Interviewer: The starting design is a nanobody against an iron chaperone from Staphylococcus.

Target: METFEDFLETIEKPEHREKFKNVIEKLLADYPELTLEIKWNQPMLLLKENGTFILGFSKAKPHFAVAPEKYTRDYFDEDIKKAGYQTTKMFMKIKWTEEVNYDLLHRMIDKNIEDKKDTTKFWREK

Starting nanobody: ELQLVESGGGLVQAGGSLTVSCAASGFTFSDSILHWSRQAPGKERELVATILLDGYTIYADTVKGRFTISRDNAKNTLYLQMNSLKPEDTAMYYCARIDFFRERYDYWGQGTQVTVSG

Structure prediction before any mutation:
């Protein structure tokens, strides 16, 4: 799979596809220092400066999944629960029917940029 | 401890079929994004197939229509069914978990050899 449009086509319902597209486009607009790439058949936001992972995404029938790495997911665990989202060890789940909490997404991105601005690694160490 | 163990490789005639398996332990199998990759001698590792959290499957163009990725959550086993095999499918086949967990985002098994003759 080569493009973001290819990933969007994997989302069955058009309204879900449009919602997911709008989330990615808004985050890219809010963060010009990030770039979108497809890695391992998944859309990911990477920091342009050093190519490090900032935020990853996947999809399921009832929700899309947001992956900020385990450290950051755990750091914001209480805030994710207060926002009303379900979690796994890997993901925060935002139902297609739920409003997207951009303040929370921005804080996750801000945390990862701050922590990883000087890294040479794709993933967090430790 | 986290383990991925590939098996089922072997020598197969061109046009034949083969299924390779990956036995997994030490993580929540049903909550993982799983992949098959392959590496032929002297070549870069190539992503072959992905199975997403909802069971949606994605294939490299070189194998689309011939290969099928699947998983059995009851057995913690990932499969790759390979049909219409060609000599250029000869490679070491690896299963992998890339699931955005910090500790082991790109864990790989030891691989199983598939050799296609003819």
């Amino acid at each position: 799979m080569e493009t973001f449009e290819d990933f969007l086509e994997t989302i069955e319902k058009p309204e879900h596809r449009e919602k997911f597209k709008n989330v990615i486009e808004k985050l890219l607009a809010d963060y010009p220092e990030l770039t979108l790439e497809i890695k391992w058949n998944q859309p990911m936001l990477l920091l342009k400066e050093n190519g490090t992972f900032i935020l990853g995404f996947s999809k399921a029938k009832p929700h899309f999944a947001v992956a900020p790495e385990k450290y950051t997911r755990d750091y914001f665990d209480e805030d994710i629960k207060k926002a009303g989202y379900q979690t796994t060890k890997m993901f925060m789940k935002i139902k297609w029917t739920e409003e997207v909490n951009y303040d929370l997404l921005h804080r996750m991105i801000d945390k990862n940029i701050e922590d990883k601005k000087d890294t040479t690694k794709f993933w967090r160490e430790k | 401890e986290l383990q991925l163990v590939e098996s089922g490789g072997g020598l197969v005639q061109a046009g034949g079929s083969l299924t390779v398996s990956c036995a997994a332990s030490g993580f929540t199998f049903s909550d993982s994004i799983l992949h098959w990759s392959r590496q032929a001698p002297g070549k870069e590792r190539e992503l072959v197939a992905t199975i997403l959290l909802d069971g949606y499957t994605i294939y490299a163009d070189t194998v689309k229509g011939r290969f099928t990725i699947s998983r059995d959550n009851a057995k913690n086993t990932l499969y790759l069914q390979m049909n219409s095999l060609k000599p250029e499918d000869t490679a070491m086949y690896y299963c992998a978990r890339i699931d955005f967990f910090r500790e082991r985002y790109d864990y790989w098994g030891q691989g199983t050899q598939v050799t296609v003759s003819g």

How does it sit?

Designer: Its CDR3 sets Phe100 into a largely hydrophobic patch, while CDR2 meets the target's Asn41 and Lys59. The binder's His35, Leu47, Ile98 and Trp108 gather around target Trp40. Numbering is sequential along each chain, with no antibody scheme. Every structure and outcome here is computed rather than measured.

Interviewer: Is the binder mutation T50Q, in CDR2, a gain, a loss or neutral for binding?

Designer: A predicted loss. Thr50 rests against target Asn41 and hydrogen-bonds to it. Glutamine yields no reliable pose; it can also form hydrogen bonds, but may be too long for this one.

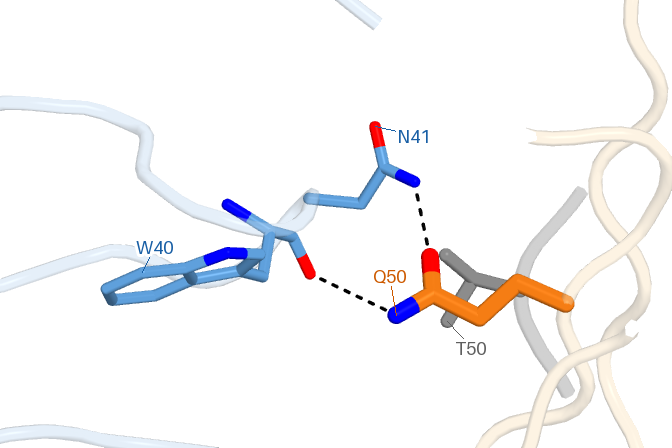
T50Q, with the old side chain gray, the new one orange, and target Trp40 and Asn41 blue. Only one of the repeated predictions is pictured each time, with dashes for its possible hydrogen bonds; some don't hold up in repeat predictions, and the text doesn't count them.

Interviewer: Would L53I, also in CDR2, disrupt binding?

Designer: No, predicted binding looks undisturbed. Leucine and isoleucine both lie against target Phe91, so either hydrophobic shape seems to serve. The starting design remains the incumbent, the best so far.

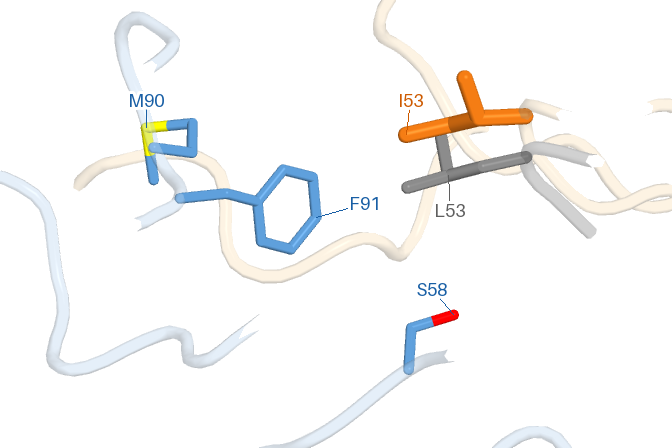
L53I beside target Ser58, Met90 and Phe91.

Interviewer: Is D54N, next door, likely to be harmful?

Designer: Yes, the prediction is severe harm. Asp54 touches target Lys59 and Ala60 and forms a salt bridge with the lysine. Asparagine gives no dependable pose. It is similar in size but neutral, which suggests that the charge matters.

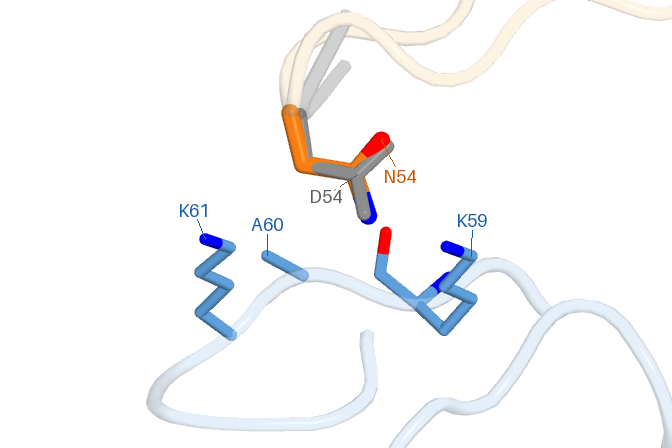
D54N laid onto the earlier pose, with target Lys59, Ala60 and Lys61.

Interviewer: How would you label H35I, in CDR1?

Designer: A loss in modelled binding. His35 leans on target Trp40, and the isoleucine design cannot be placed with confidence. A flat ring may suit the tryptophan better than a branched chain.

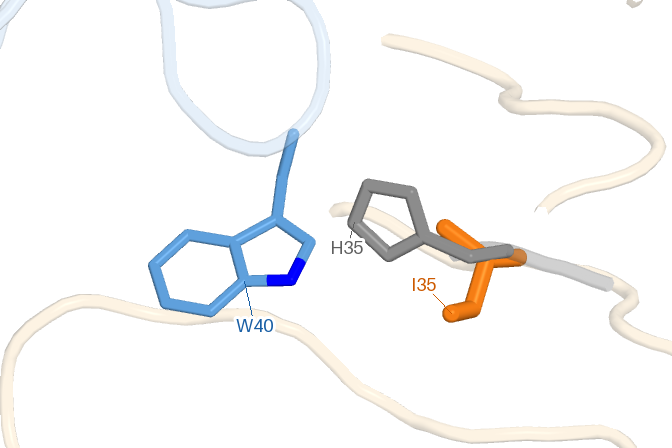
H35I beside target Trp40.

Interviewer: Would Y56N, in CDR2, disrupt binding?

Designer: Yes, predicted binding is badly disrupted. Tyr56 lies against target Thr10 and Lys59. With asparagine the pose is uncertain, perhaps because a small amide cannot cover the same surface as the ring.

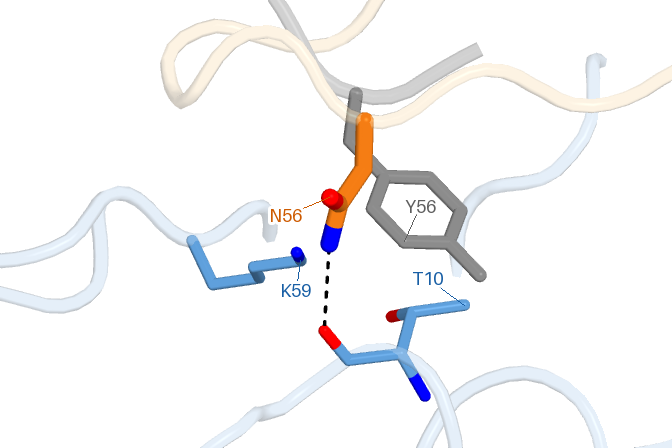
Y56N with target Thr10 and Lys59.

Interviewer: Is I58Y, further along that loop, likely to hurt?

Designer: Yes, it is expected to hurt greatly. Ile58 fits against target Met1 and Asn41. Tyrosine leaves no trustworthy pose, and its long, rigid side chain may be the wrong shape here.

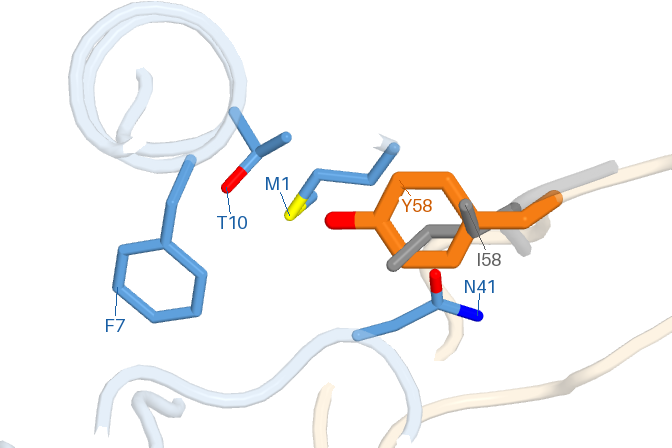
I58Y among target Met1, Phe7, Thr10 and Asn41.

Interviewer: Gain, loss or neutral for E103V, in CDR3?

Designer: A predicted gain. Glu103 has no consistent target contact, whereas valine meets target Trp40 and Trp123. A small hydrophobic group probably suits those rings better than a carboxylate does. This design becomes the incumbent.

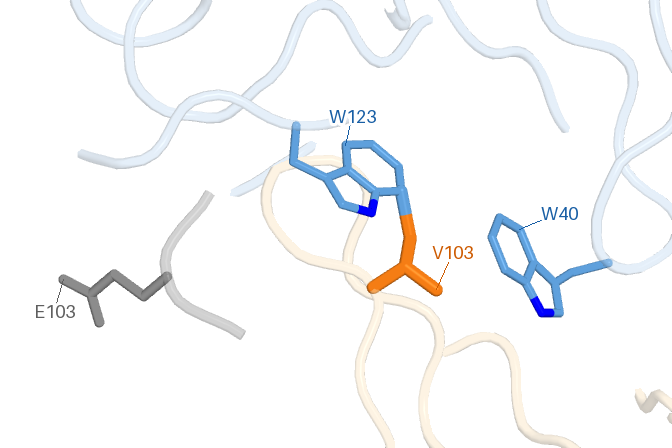
E103V with target Trp40 and Trp123, the old binder laid onto the new pose.

Interviewer: Would adding D31Y, in CDR1, disrupt binding?

Designer: No, it enhances predicted binding. Asp31 only grazes target Thr88, Phe91 and Lys93. Tyrosine settles against all three and target His63, to which it also hydrogen-bonds. Its longer reach and polar tip seem to suit this mixed surface. Elsewhere, binder Ile33 gains contact with target Gln42, and binder Leu53 with target Lys59. The incumbent now carries Tyr31 and Val103.

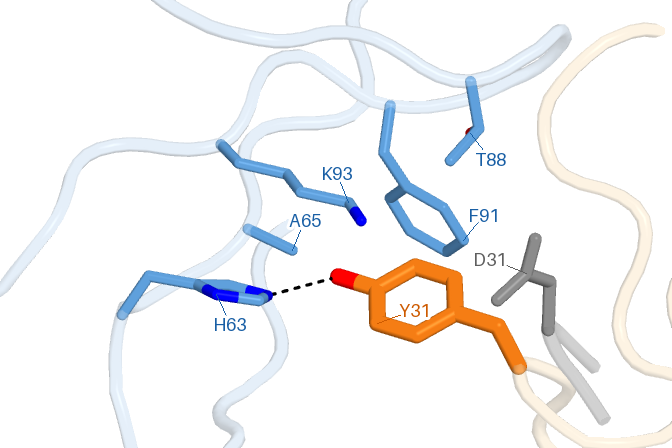
D31Y among target His63, Ala65, Thr88, Phe91 and Lys93.

Interviewer: Is D54R likely to harm that incumbent?

Designer: Yes, the computed harm is large, and no clear pose emerges. Arginine replaces the salt-bridging aspartate with a positive charge, which target Lys59 would probably repel.

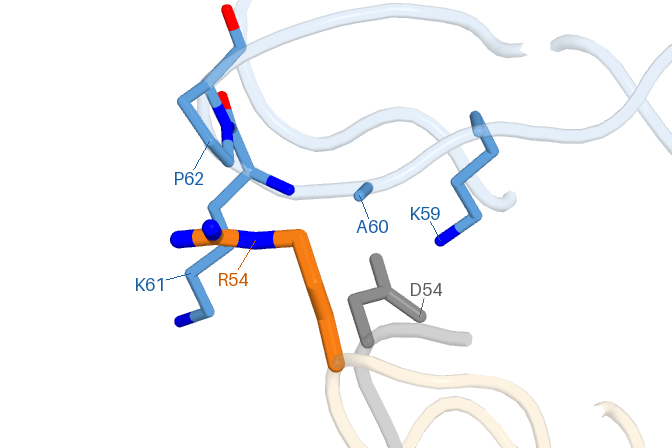
D54R laid onto the earlier pose, with target Lys59, Ala60, Lys61 and Pro62.

Interviewer: What label does I58P get?

Designer: A large predicted loss, with no settled pose. Proline may fail to reproduce isoleucine's fit against target Met1 and Asn41, and it also constrains the backbone.

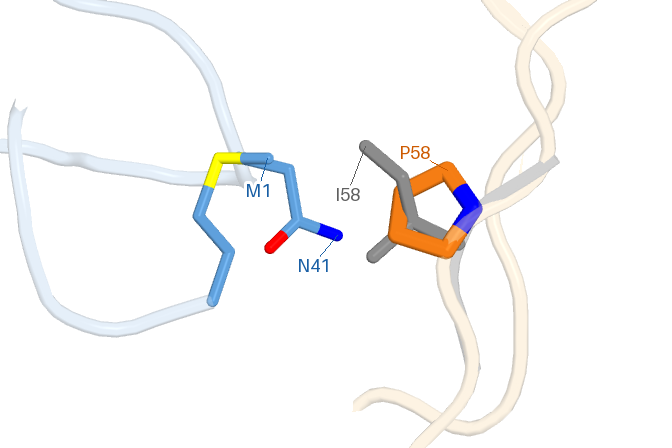
I58P laid onto the earlier pose, beside target Met1 and Asn41.

Interviewer: Would F100V, in CDR3, disrupt binding?

Designer: Yes, modelled binding falls sharply. Phe100 nestles among target Gln42, Met44, Phe53, Gly56, Ala67, Phe91 and Trp123. The valine design has no convincing pose. Valine is hydrophobic too, but presumably too small to fill that space.

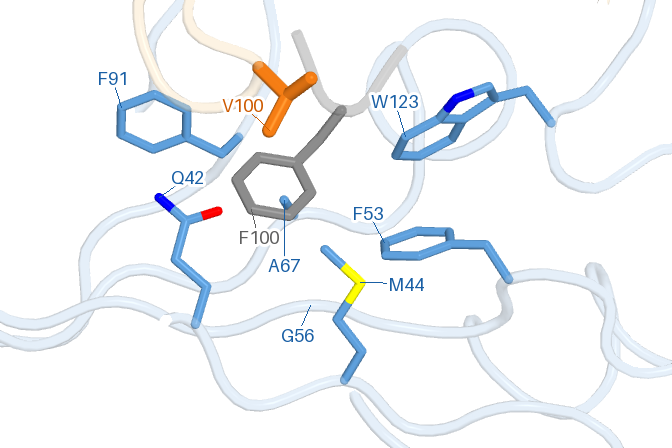
F100V among target residues including Met44, Phe53, Phe91 and Trp123.

Interviewer: Is I98F, in the same loop, likely to be harmful?

Designer: No, it is predicted to be highly beneficial. Ile98 touches only target Trp40. Phenylalanine keeps that contact and adds target Gln42, Met44 and Trp123, apparently filling room that isoleucine leaves empty. Phe98 joins the incumbent.

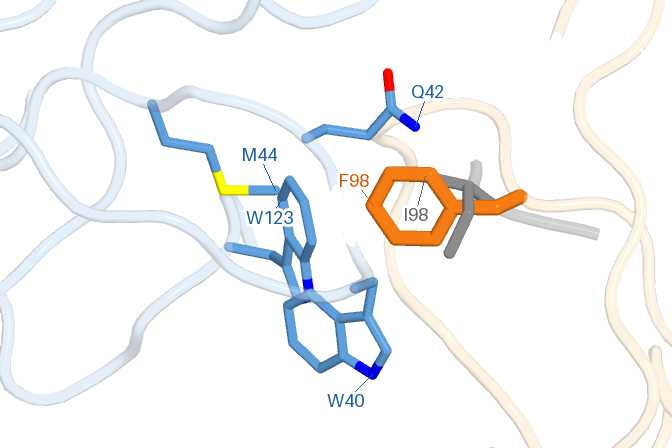
I98F with target Trp40, Gln42, Met44 and Trp123.

Interviewer: On that background, is D54M a gain, a loss or neutral?

Designer: A large computed loss, leaving the pose in doubt. Methionine could in principle lie along target Lys59, but it has no charge to replace aspartate's salt bridge.

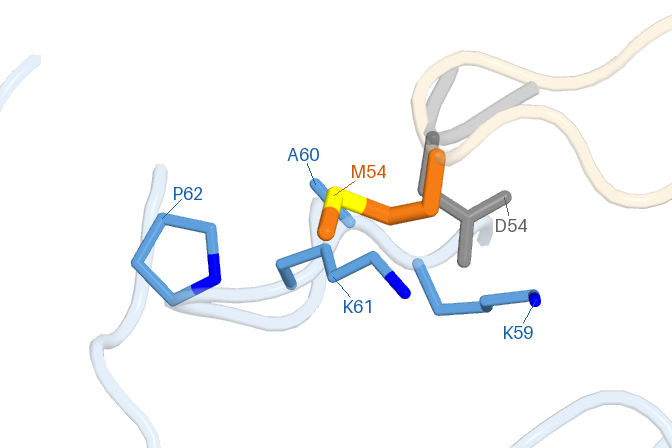
D54M laid onto the earlier pose, near target Lys59, Ala60, Lys61 and Pro62.

Interviewer: Would D54Y disrupt binding?

Designer: Yes, severely, according to the prediction, and no reliable pose results. Tyrosine, like asparagine, arginine and methionine, removes the negative charge facing target Lys59. That is the simplest explanation for such different side chains faring alike.

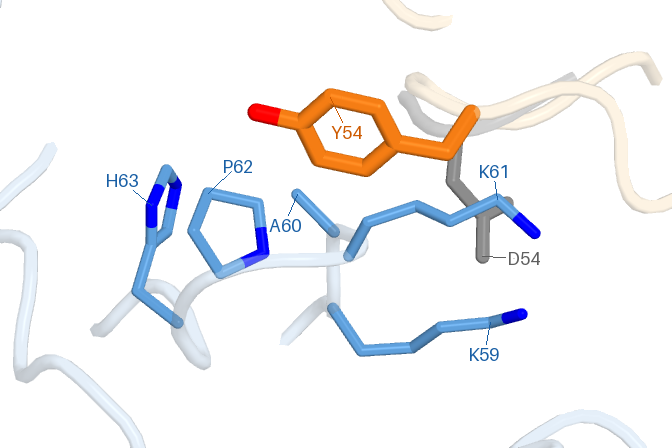
D54Y laid onto the earlier pose, with target Lys59 through His63.

Interviewer: Is T50H likely to do harm?

Designer: Yes, great harm is predicted. Histidine replaces the threonine that hydrogen-bonds to target Asn41, and the binder's placement becomes uncertain. Together with the glutamine design, this suggests little room for a larger polar group.

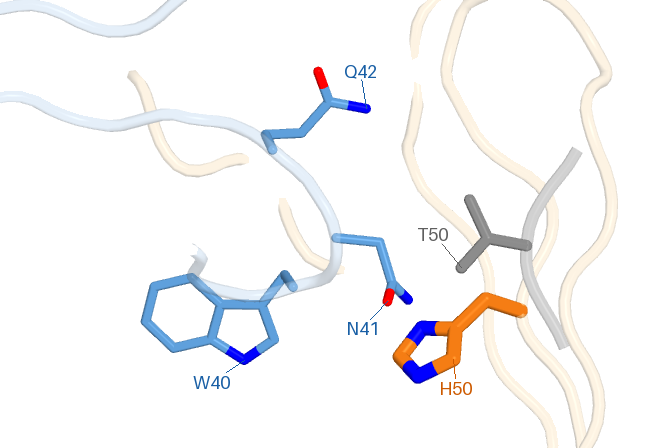
T50H beside target Trp40, Asn41 and Gln42.

Interviewer: How would you classify I58R?

Designer: As a large predicted loss, without a dependable pose. Arginine puts a long, charged chain where isoleucine meets target Met1 and Asn41. Since tyrosine and proline also fare badly, isoleucine's particular hydrophobic shape seems to matter.

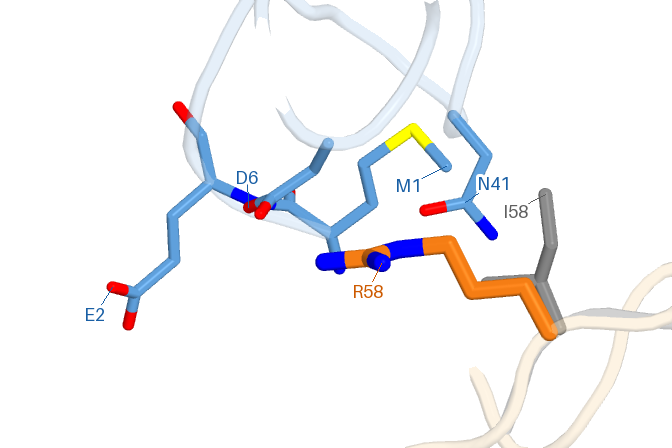
I58R laid onto the earlier pose, with target Met1, Glu2, Asp6 and Asn41.

Interviewer: Would F98V disrupt binding?

Designer: Yes, expected binding drops steeply. Valine retains the contact with target Trp40 but loses target Gln42, Met44 and Trp123. It resembles the original isoleucine in this, supporting the idea that the ring's reach is what counts.

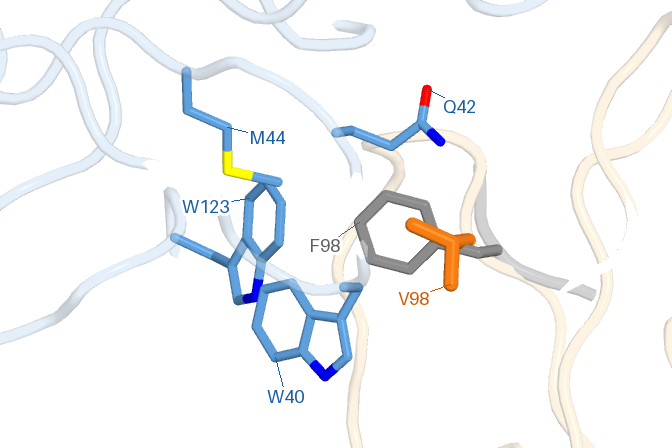
F98V with target Trp40, Gln42, Met44 and Trp123.

Interviewer: Is F100T likely to be harmful?

Designer: Yes, very harmful in the prediction. Of everything phenylalanine touches, threonine merely brushes target Trp123. Binder Leu53 also trades its contact with target Lys59 for target Phe91. Like valine, threonine probably leaves the patch unfilled, and the incumbent stands.

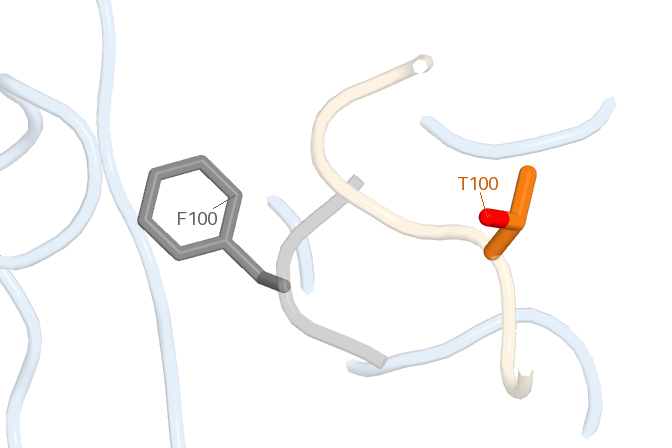
F100T, the old binder laid onto the new pose, with no target residue close enough to be drawn.

Interviewer: Which design is best overall?

Designer: The one combining E103V, D31Y and I98F. Its predicted binding is far better than the start's, and its interface is modelled with confidence.

Final nanobody: ELQLVESGGGLVQAGGSLTVSCAASGFTFSYSILHWSRQAPGKERELVATILLDGYTIYADTVKGRFTISRDNAKNTLYLQMNSLKPEDTAMYYCARFDFFRVRYDYWGQGTQVTVSG

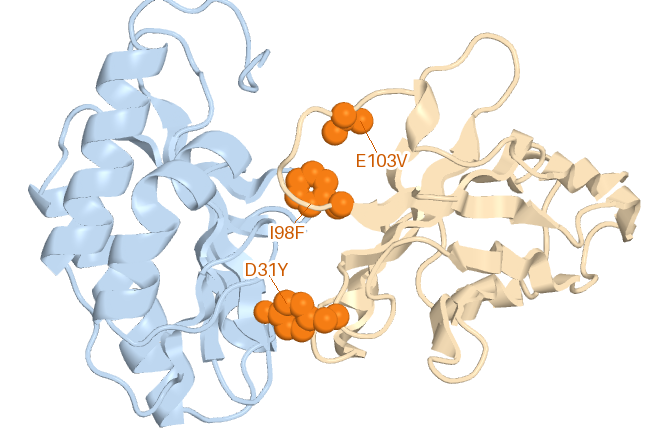
The final complex, with the target pale blue, the binder pale orange, and the side chains from D31Y, I98F and E103V as orange spheres.

Interviewer: So what does this target want from a binder?

Designer: The predictions favor aromatic rings at binder positions 98 and 100, sharing the surface around target Gln42, Met44 and Trp123, and a tyrosine at 31 that reaches target His63. Valine is preferred to glutamate at 103, although its tryptophan contacts do not persist in the final model, so they may not explain the benefit.

In CDR2, they favor Asp54 paired with target Lys59, a compact Thr50 hydrogen-bonded to target Asn41, and the packing of Tyr56 and Ile58. Binder His35 is best kept against target Trp40, while position 53 tolerates leucine or isoleucine. They argue against removing the charge at 54, enlarging 50, reshaping 58, or putting small side chains at 56, 98 or 100.